Designing a nanobody against a DUF1320 domain-containing protein

The site on this DUF1320 domain-containing protein poses a problem of mixed chemistry. Its helices and adjoining loops present isoleucines and a tryptophan among lysines, arginines and acidic residues. Covering nonpolar surface is generally favorable, but any charged group that loses its water in the process needs a new partner.

Target sequence: MTDRKYLPTLSELVDRLSIVQLKEVFISDHKEEYAQEISDIVHDIDAILSDENIILDGNTIRAIIVLSQMNLHIWHNESNYRKGIKDGNNLELTHGLNGIRNTAKNKIQETAGGRKDYKIDCLAAEFKDWDISWSA

Starting nanobody: QVQLVETGGGLVQPGGSLKLSCAASGSIRDIVETGWYRQAPGKQRELVATMASNGGTYSEDSVKGRFTISRDNAKNTVYLQMNSLKPEDTAVYYCNAWAMLQSFVDYWGQGTQVTVSS

Predicted complex (target, then binder):
């Protein structure tokens, strides 16, 4: 058993992996540092899956994909907002995307058990066309 | 933690030039973009120009062709070359950098005054 006093949960590591992967792709410097950080995160994910006997099912894999897509959309929206490429809804869009991101993190964490992030962004309801069929 | 220090502001006549510098220090690894904003008296802060990590640049239409953003990676310094300055360019110019940590974070310098006047 790996000794983990206070370490990131599975969903936190998956979220961080998605973000560092964006950094490795989109930040021109420090590629070796990002690659090492990714390797460390992948190692810790494998340790959690093995130590807790977690089998990722299709719905969990789907939640990982949703999380990654939301992180990419948030990155893109934040960059566009600062470049003046505005549609007037950038703040609401980021809040909605964070709501979906946090829901996906909670779905991933349900597979692993442990603590659950309840920070659900209420602005996500303003993007009705973005409803996700988590129960299908 | 990222610290940004602006220099190069001052008083200049219309048609003149200034070059602003923004030196970054601290935990600069995760900076996605660096840029310049300005705030004239009684107005909201507005974007002037940005530079992405890969060297891509963006400038607002009001300054395009007159202002050029550049950088020196060895010095962790971003520059704003301002040419053909007009009185309406008078403002406090702020350096900004934004990073992705667990969420997006903005860092701001203290600002440097640019005054374009006869």
């Amino acid at each position: 058993m790996t000794d983990r006093k206070y370490l990131p949960t599975l969903s936190e590591l998956v979220d961080r992996l998605s973000i560092v992967q964006l950094k490795e792709v989109f930040i021109s410097d420090h590629k070796e540092e990002y690659a090492q950080e990714i390797s460390d995160i992948v190692h810790d994910i494998d340790a959690i899956l093995s130590d807790e006997n977690i089998i990722l099912d299709g719905n969990t894999i789907r939640a990982i994909i949703v999380l990654s897509q939301m992180n990419l959309h948030i990155w893109h929206n934040e960059s566009n907002y600062r470049k003046g490429i505005k549609d007037g809804n950038n703040l609401e869009l980021t809040h909605g995307l964070n709501g979906i991101r946090n829901t996906a993190k909670n779905k991933i964490q349900e597979t692993a058990g442990g603590r659950k992030d309840y920070k659900i962004d209420c602005l996500a309801a303003e993007f009705k066309d973005w409803d996700i069929s988590w129960s299908a | 933690q990222v610290q940004l220090v602006e220099t190069g502001g001052g008083l200049v006549q219309p048609g003149g030039s200034l070059k602003l510098s923004c030196a970054a220090s601290g935990s600069i690894r995760d900076i996605v973009e660096t840029g310049w904003y300005r705030q004239a008296p009684g107005k909201q802060r507005e974007l002037v120009a940005t530079m992405a990590s890969n060297g891509g640049t963006y400038s607002e239409d009001s300054v395009k062709g007159r202002f050029t953003i550049s950088r020196d990676n060895a010095k962790n310094t971003v520059y704003l070359q301002m040419n053909s300055l007009k009185p309406e360019d008078t403002a406090v110019y702020y350096c900004n950098a934004w990073a992705m940590l667990q969420s997006f974070v903005d860092y701001w310098g203290q600002g440097t005054q640019v005054t374009v006047s006869s």

Residues are numbered sequentially along each chain, not by an antibody scheme. Every structure and binding outcome here is a computational prediction rather than a measurement. Each trial makes substitutions in the current lead, the best binder so far, and is compared with it.

1. Trp98Asn replaces a CDR3 residue that lies against target Glu78, Ser79 and Arg82. Predicted affinity is far lower, and the starting design remains the current lead. No reliable complex emerges, so the new contacts are unknown, but a small amide probably cannot cover the helical surface that the indole spans.

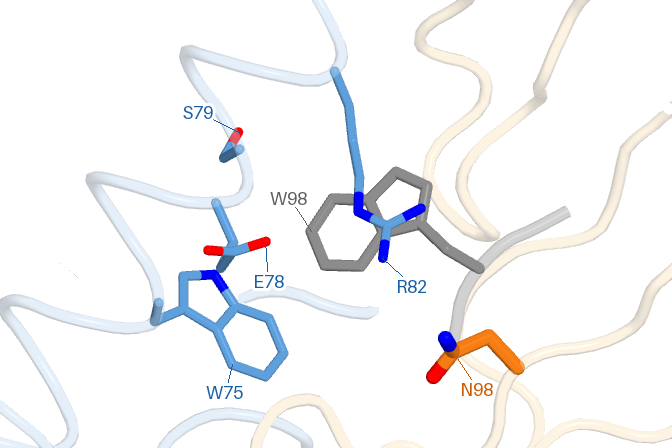
Trp98Asn, with the old side chain in gray, the new one in orange, and target Trp75, Glu78, Ser79 and Arg82 in blue. These views use one predicted model apiece and draw its polar contacts as dashes; the text goes by what most predictions agree on, which may be fewer bonds.

2. Val32Met/Tyr58Asp changes a CDR1 contact with target Trp75 and a CDR2 tyrosine that rests on target Lys83 and hydrogen-bonds to its backbone. The pair underperforms in silico and is dropped. Its binding mode is uncertain; either crowding by the longer methionine or loss of the aromatic ring could be responsible.

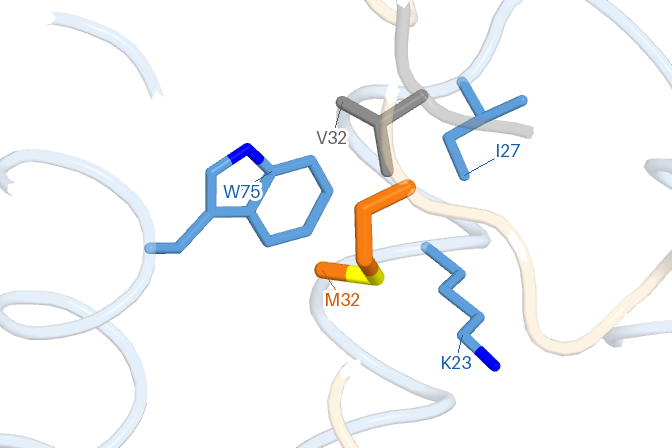
Val32Met beside target Lys23, Ile27 and Trp75.

3. Arg29Tyr/Asp30Tyr alters neighboring CDR1 residues. The arginine lies along target His30, Glu33 and Tyr34 and forms a salt bridge with Glu37, although it sits near the like-charged Lys23. The aspartate pairs with that lysine and hydrogen-bonds to target Tyr34. This variant has much lower predicted affinity and is discarded. It cannot be placed confidently, perhaps because neutral rings cannot replace the salt bridges.

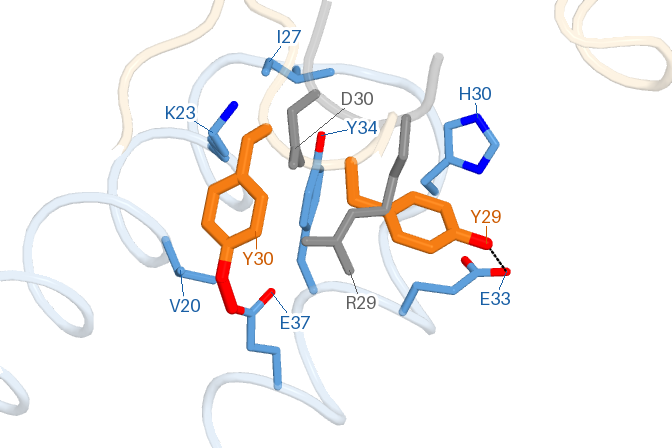
Arg29Tyr/Asp30Tyr with target Lys23, His30, Glu33, Tyr34 and Glu37.

4. Trp98Glu/Phe104Thr exchanges CDR3 aromatics: the tryptophan on target Glu78, Ser79 and Arg82, and the phenylalanine on target Ile74, Trp75 and Glu78. In silico it underperforms badly, leaving the current lead in place. No dependable pose is found. Lost aromatic packing is a plausible cause, as is a new acid near target Glu78.

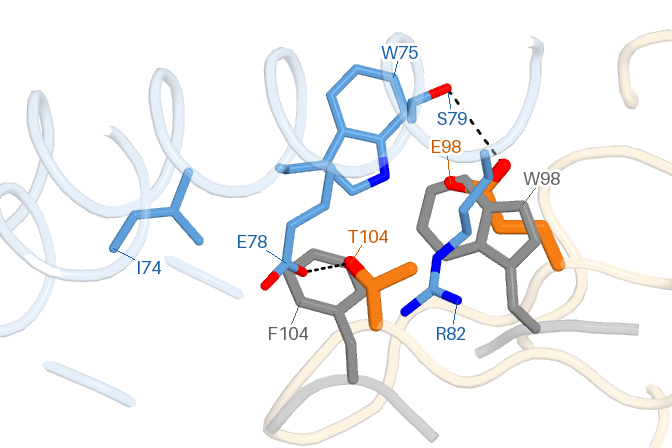
Trp98Glu/Phe104Thr with target Ile74, Trp75, Glu78, Ser79 and Arg82.

5. Met100Asp changes a CDR3 residue that sits among target Ile19, Lys23 and Trp75, with its backbone hydrogen-bonded to the lysine. Predicted affinity is far lower, so methionine stays. The modelled complex is unreliable, but burying a carboxylate against largely nonpolar surface likely costs more than the nearby lysine can repay.

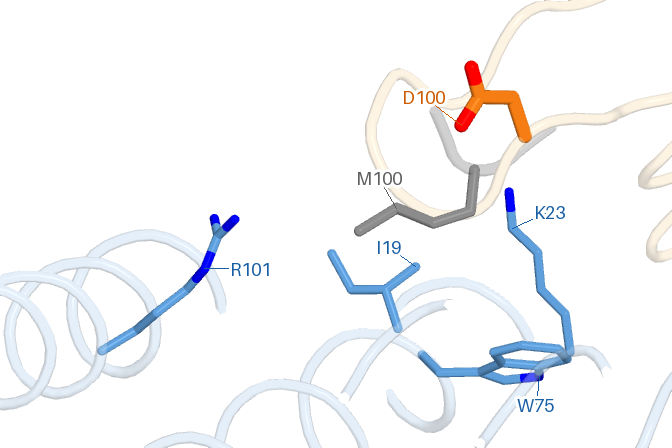
Met100Asp among target Ile19, Lys23, Trp75 and Arg101.

6. Glu33Trp/Met100Phe replaces the same methionine along with the binder's CDR1 glutamate, which forms a salt bridge with target Lys83. The pair greatly outperforms the starting design in silico and becomes the current lead. Binder Trp33 hydrogen-bonds to target Ser79 and lies against Ser79, Arg82 and Lys83, while binder Phe100 retains the contacts with target Ile19 and Lys23. Binder Thr50 also engages target Arg82. Broader packing probably outweighs the lost salt bridge, though this trial cannot divide the credit.

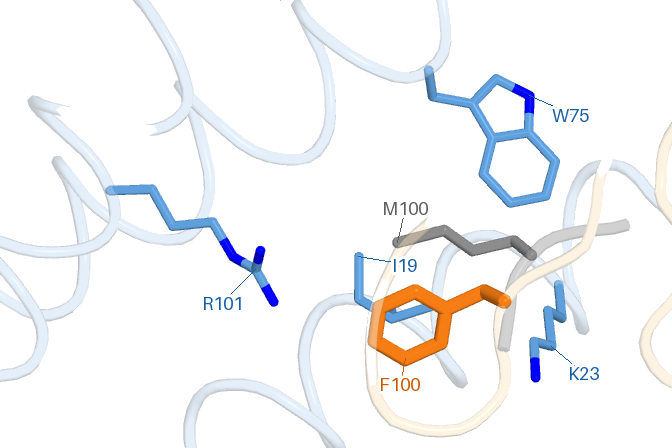
Met100Phe among target Ile19, Lys23, Trp75 and Arg101.

7. Ser53Gly removes a CDR2 side chain that, in the current lead, only grazes target Phe26, Ile27 and Ser28. Predicted affinity is higher, and glycine is carried forward. Its backbone hydrogen-bonds to target Ser28, including to that residue's main chain, and framework Arg71 reaches the same serine. Glycine's small size and flexibility may let the loops fit more closely.

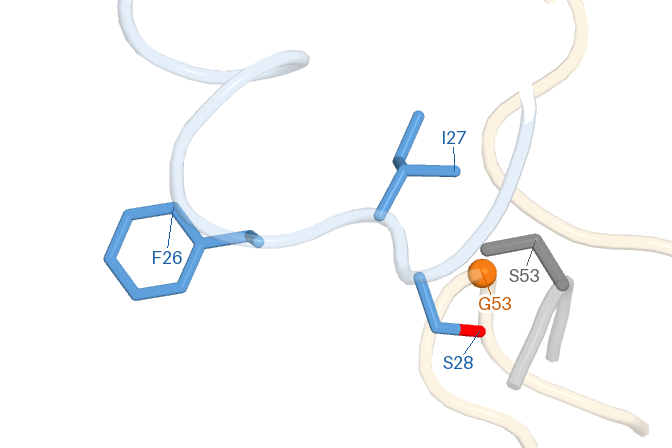
Ser53Gly beside target Phe26, Ile27 and Ser28.

8. Ser103Ala removes the hydroxyl from a CDR3 residue in marginal contact with target Arg101. Predicted affinity is essentially unchanged, and serine is retained. Alanine makes no consistent contact with the target, and the hydroxyl appears to contribute little.

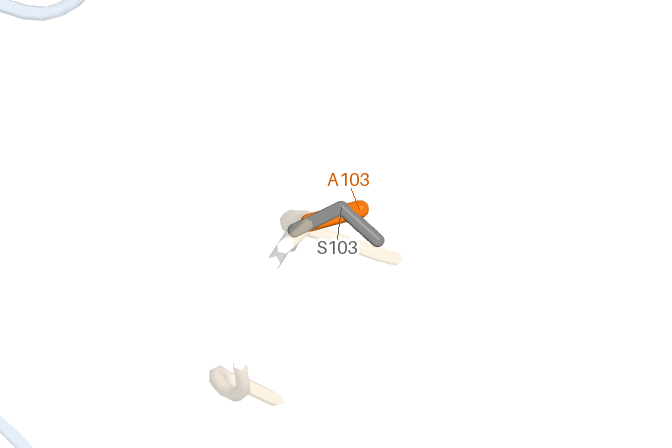
Ser103Ala, with no target residue close enough to be drawn.

9. Phe104Trp enlarges a CDR3 ring that now rests on target Ile74, Thr94 and Asn98. The variant performs about as well as the current lead in silico and is not adopted. Tryptophan meets target Ile19, Ile74 and Trp75, but binder Phe100 loses its packing on the latter two. The rings may be competing for the same surface.

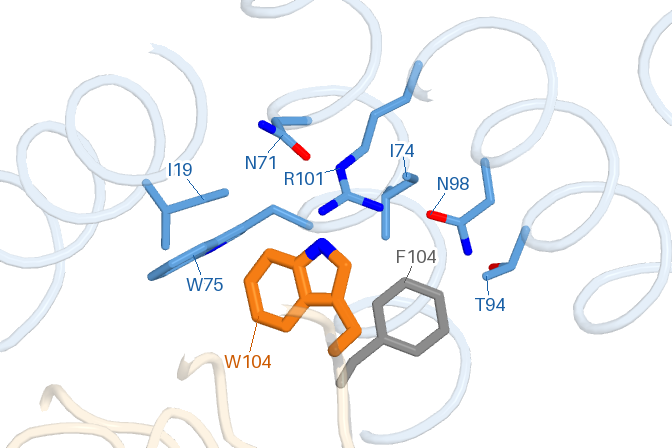
Phe104Trp with target Ile19, Ile74, Trp75, Thr94 and Asn98.

10. Leu101Ala shortens a CDR3 side chain that brushes target Ile19 and Arg101. It outperforms the current lead in silico and is kept. Alanine likewise makes only glancing contact, with target Ile19, Lys23 and Arg101, so the contacts do not explain the gain.

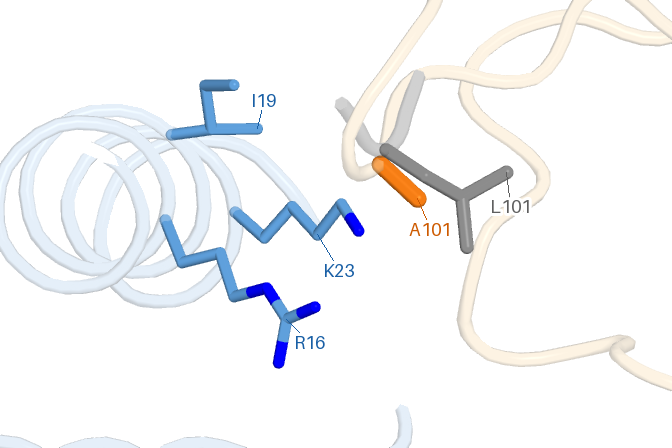
Leu101Ala near target Arg16, Ile19 and Lys23.

11. Tyr58Thr replaces the CDR2 ring lying across target Lys83 and Gly84. Lower predicted affinity follows, and tyrosine stays. Threonine still touches the lysine but misses the glycine, and framework Asn73 loses its hydrogen bond to target Asp29. The ring's reach seems useful, which would also fit the result with aspartate in trial 2.

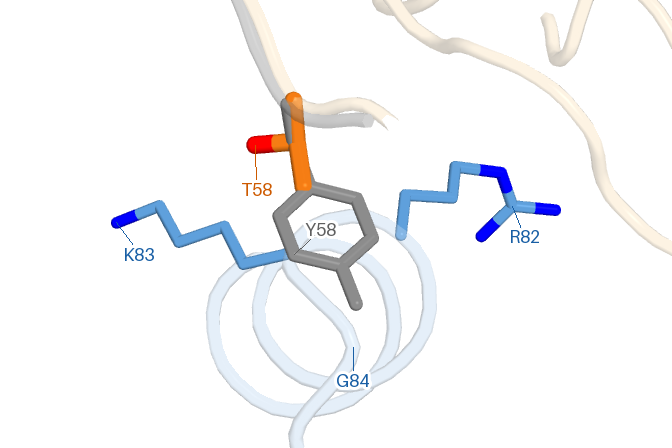
Tyr58Thr beside target Arg82, Lys83 and Gly84.

12. Phe100Leu puts a branched aliphatic group in place of the CDR3 ring that contacts target Ile19, Ile74 and Trp75. It underperforms in silico by a wide margin and is rejected. Leucine keeps the backbone hydrogen bond to target Lys23 and packs against Ile19 and Trp75, but no longer against Ile74. Hydrophobicity alone seems insufficient here; size and shape probably matter too.

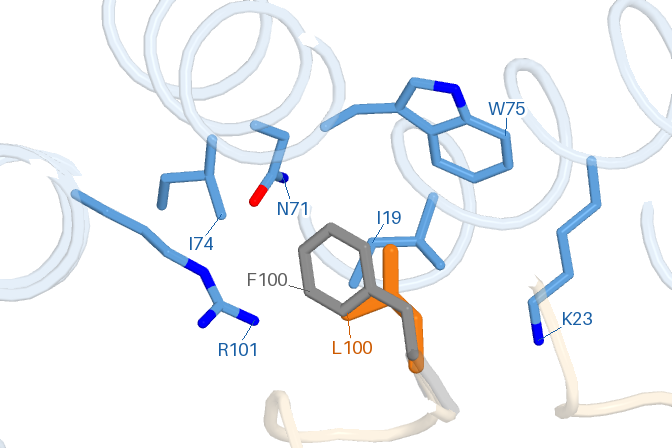
Phe100Leu with target Ile19, Lys23, Ile74 and Trp75.

13. Trp33Glu restores the original CDR1 residue where the indole covers target Ser79, Arg82 and Lys83. Predicted affinity is much lower, so tryptophan remains. Glutamate still hydrogen-bonds to the serine, but it neither packs against the basic residues nor regains its salt bridge. This single substitution shows that the tryptophan matters in its own right, probably by covering the long hydrocarbon portions of arginine and lysine.

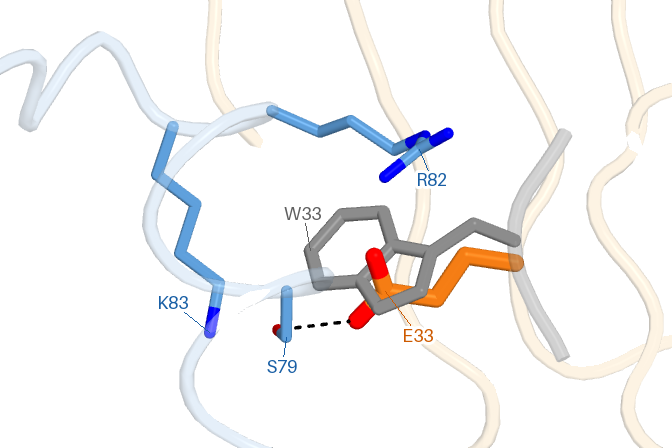
Trp33Glu beside target Ser79, Arg82 and Lys83.

14. Asp30Glu lengthens the CDR1 acid paired with target Lys23. The variant is roughly level with the current lead in silico, and aspartate is kept. Glutamate bridges to both Arg16 and Lys23 of the target. The added attraction may be offset by the cost of desolvating the charges and ordering a longer side chain.

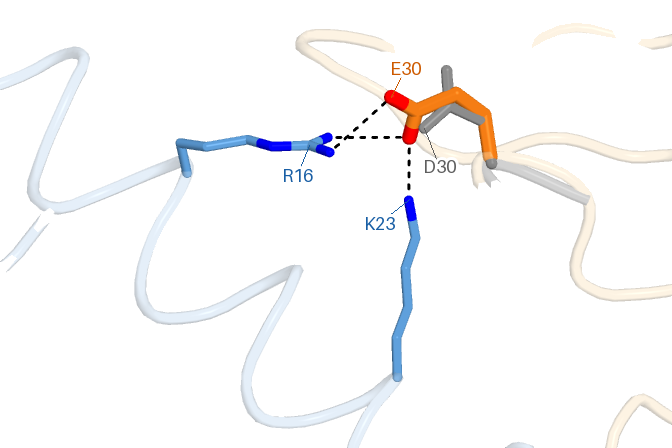
Asp30Glu with target Arg16 and Lys23.

15. Val32Tyr/Asn54Trp enlarges the CDR1 valine on target Trp75 and a CDR2 asparagine that skims target Phe26, Ile27 and Ser28. With far lower predicted affinity, the pair is set aside. Both new rings contact target Trp75, and the tyrosine also reaches Ile27. However, binder Gly53 loses its bond to the main chain of target Ser28, and binder Phe100 and Phe104 lose some packing. The added bulk may displace an existing fit.

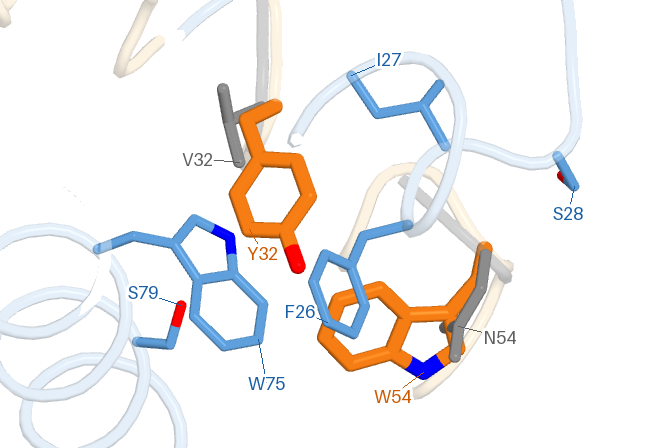
Val32Tyr/Asn54Trp with target Phe26, Ile27, Ser28 and Trp75.

16. Trp33Thr/Trp98Tyr changes the CDR1 and CDR3 tryptophans that share target Arg82. The first also touches target Ser79 and Lys83, and the second Glu78. The variant strongly underperforms in silico, and both tryptophans stay. No trustworthy pose results. Reduced coverage of this helix would fit the earlier substitutions at both positions, although the effect of tyrosine alone is unknown.

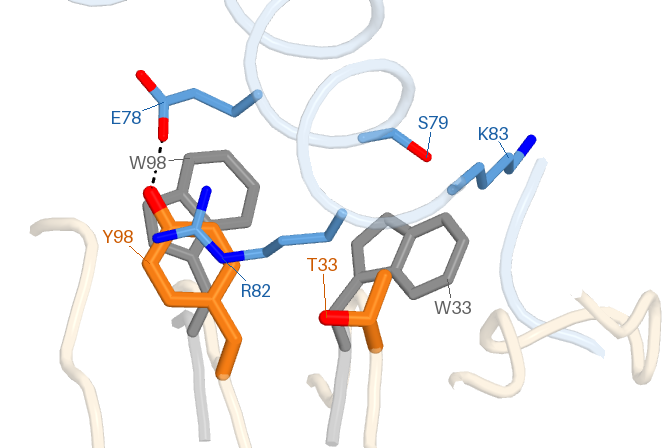
Trp33Thr/Trp98Tyr with target Glu78, Ser79, Arg82 and Lys83.

17. Ser103Arg/Asp106Tyr alters the CDR3 serine at the edge of target Arg101 and the CDR3 aspartate that forms a salt bridge with target Arg82. Predicted affinity is far lower, and neither substitution is kept. The new arginine hardly touches the target, while tyrosine packs against and hydrogen-bonds to target Glu78. The lost salt bridge is a likely cause, though repulsion from target Arg101 may contribute.

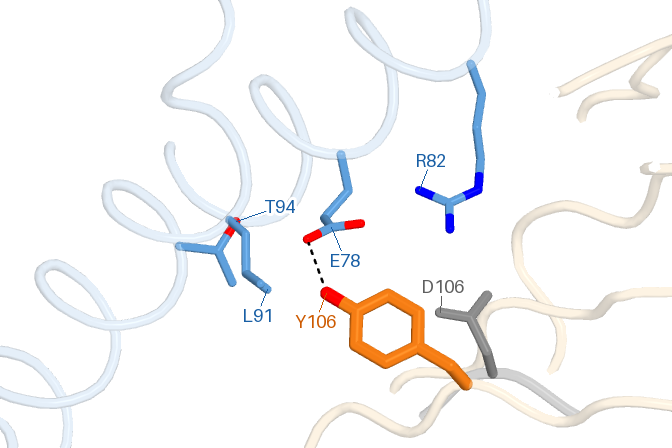
Asp106Tyr with target Glu78, Arg82, Leu91 and Thr94.

The best design overall is the one from trial 10, carrying Glu33Trp/Ser53Gly/Met100Phe/Leu101Ala. Its predicted affinity is far higher than that of the starting nanobody, and its interface is modelled with confidence.

Final nanobody: QVQLVETGGGLVQPGGSLKLSCAASGSIRDIVWTGWYRQAPGKQRELVATMAGNGGTYSEDSVKGRFTISRDNAKNTVYLQMNSLKPEDTAVYYCNAWAFAQSFVDYWGQGTQVTVSS

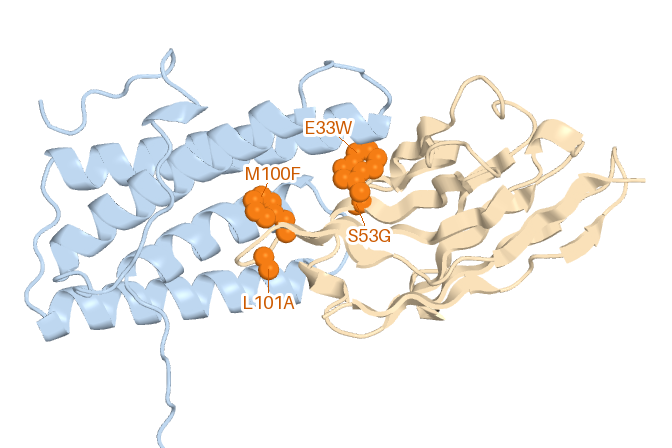
The final complex, with the target in pale blue, the binder in pale orange, and side chains that differ from the start as orange spheres.

Against this target, the predictions favor an interface carried by aromatic side chains. Binder Trp33 and Trp98 cover the helical surface around target Arg82, and binder Tyr58 extends that coverage to target Gly84. Binder Phe100 fits the nonpolar patch formed by target Ile19, Ile74 and Trp75, while position 104 accepts phenylalanine or tryptophan. Small residues are favored at binder positions 53, where glycine bonds through its backbone to the target loop, and 101, where alanine is preferred to leucine.

The predictions also favor keeping the surrounding charge pairs, made by binder Arg29, either acid at position 30, and Asp106, although these charges are removed only in paired substitutions. They disfavor shrinking the binder's interface aromatics, placing an acid at position 33 or 100, and adding bulky rings at 32 and 54 together. A new contact is best judged alongside the contacts it displaces.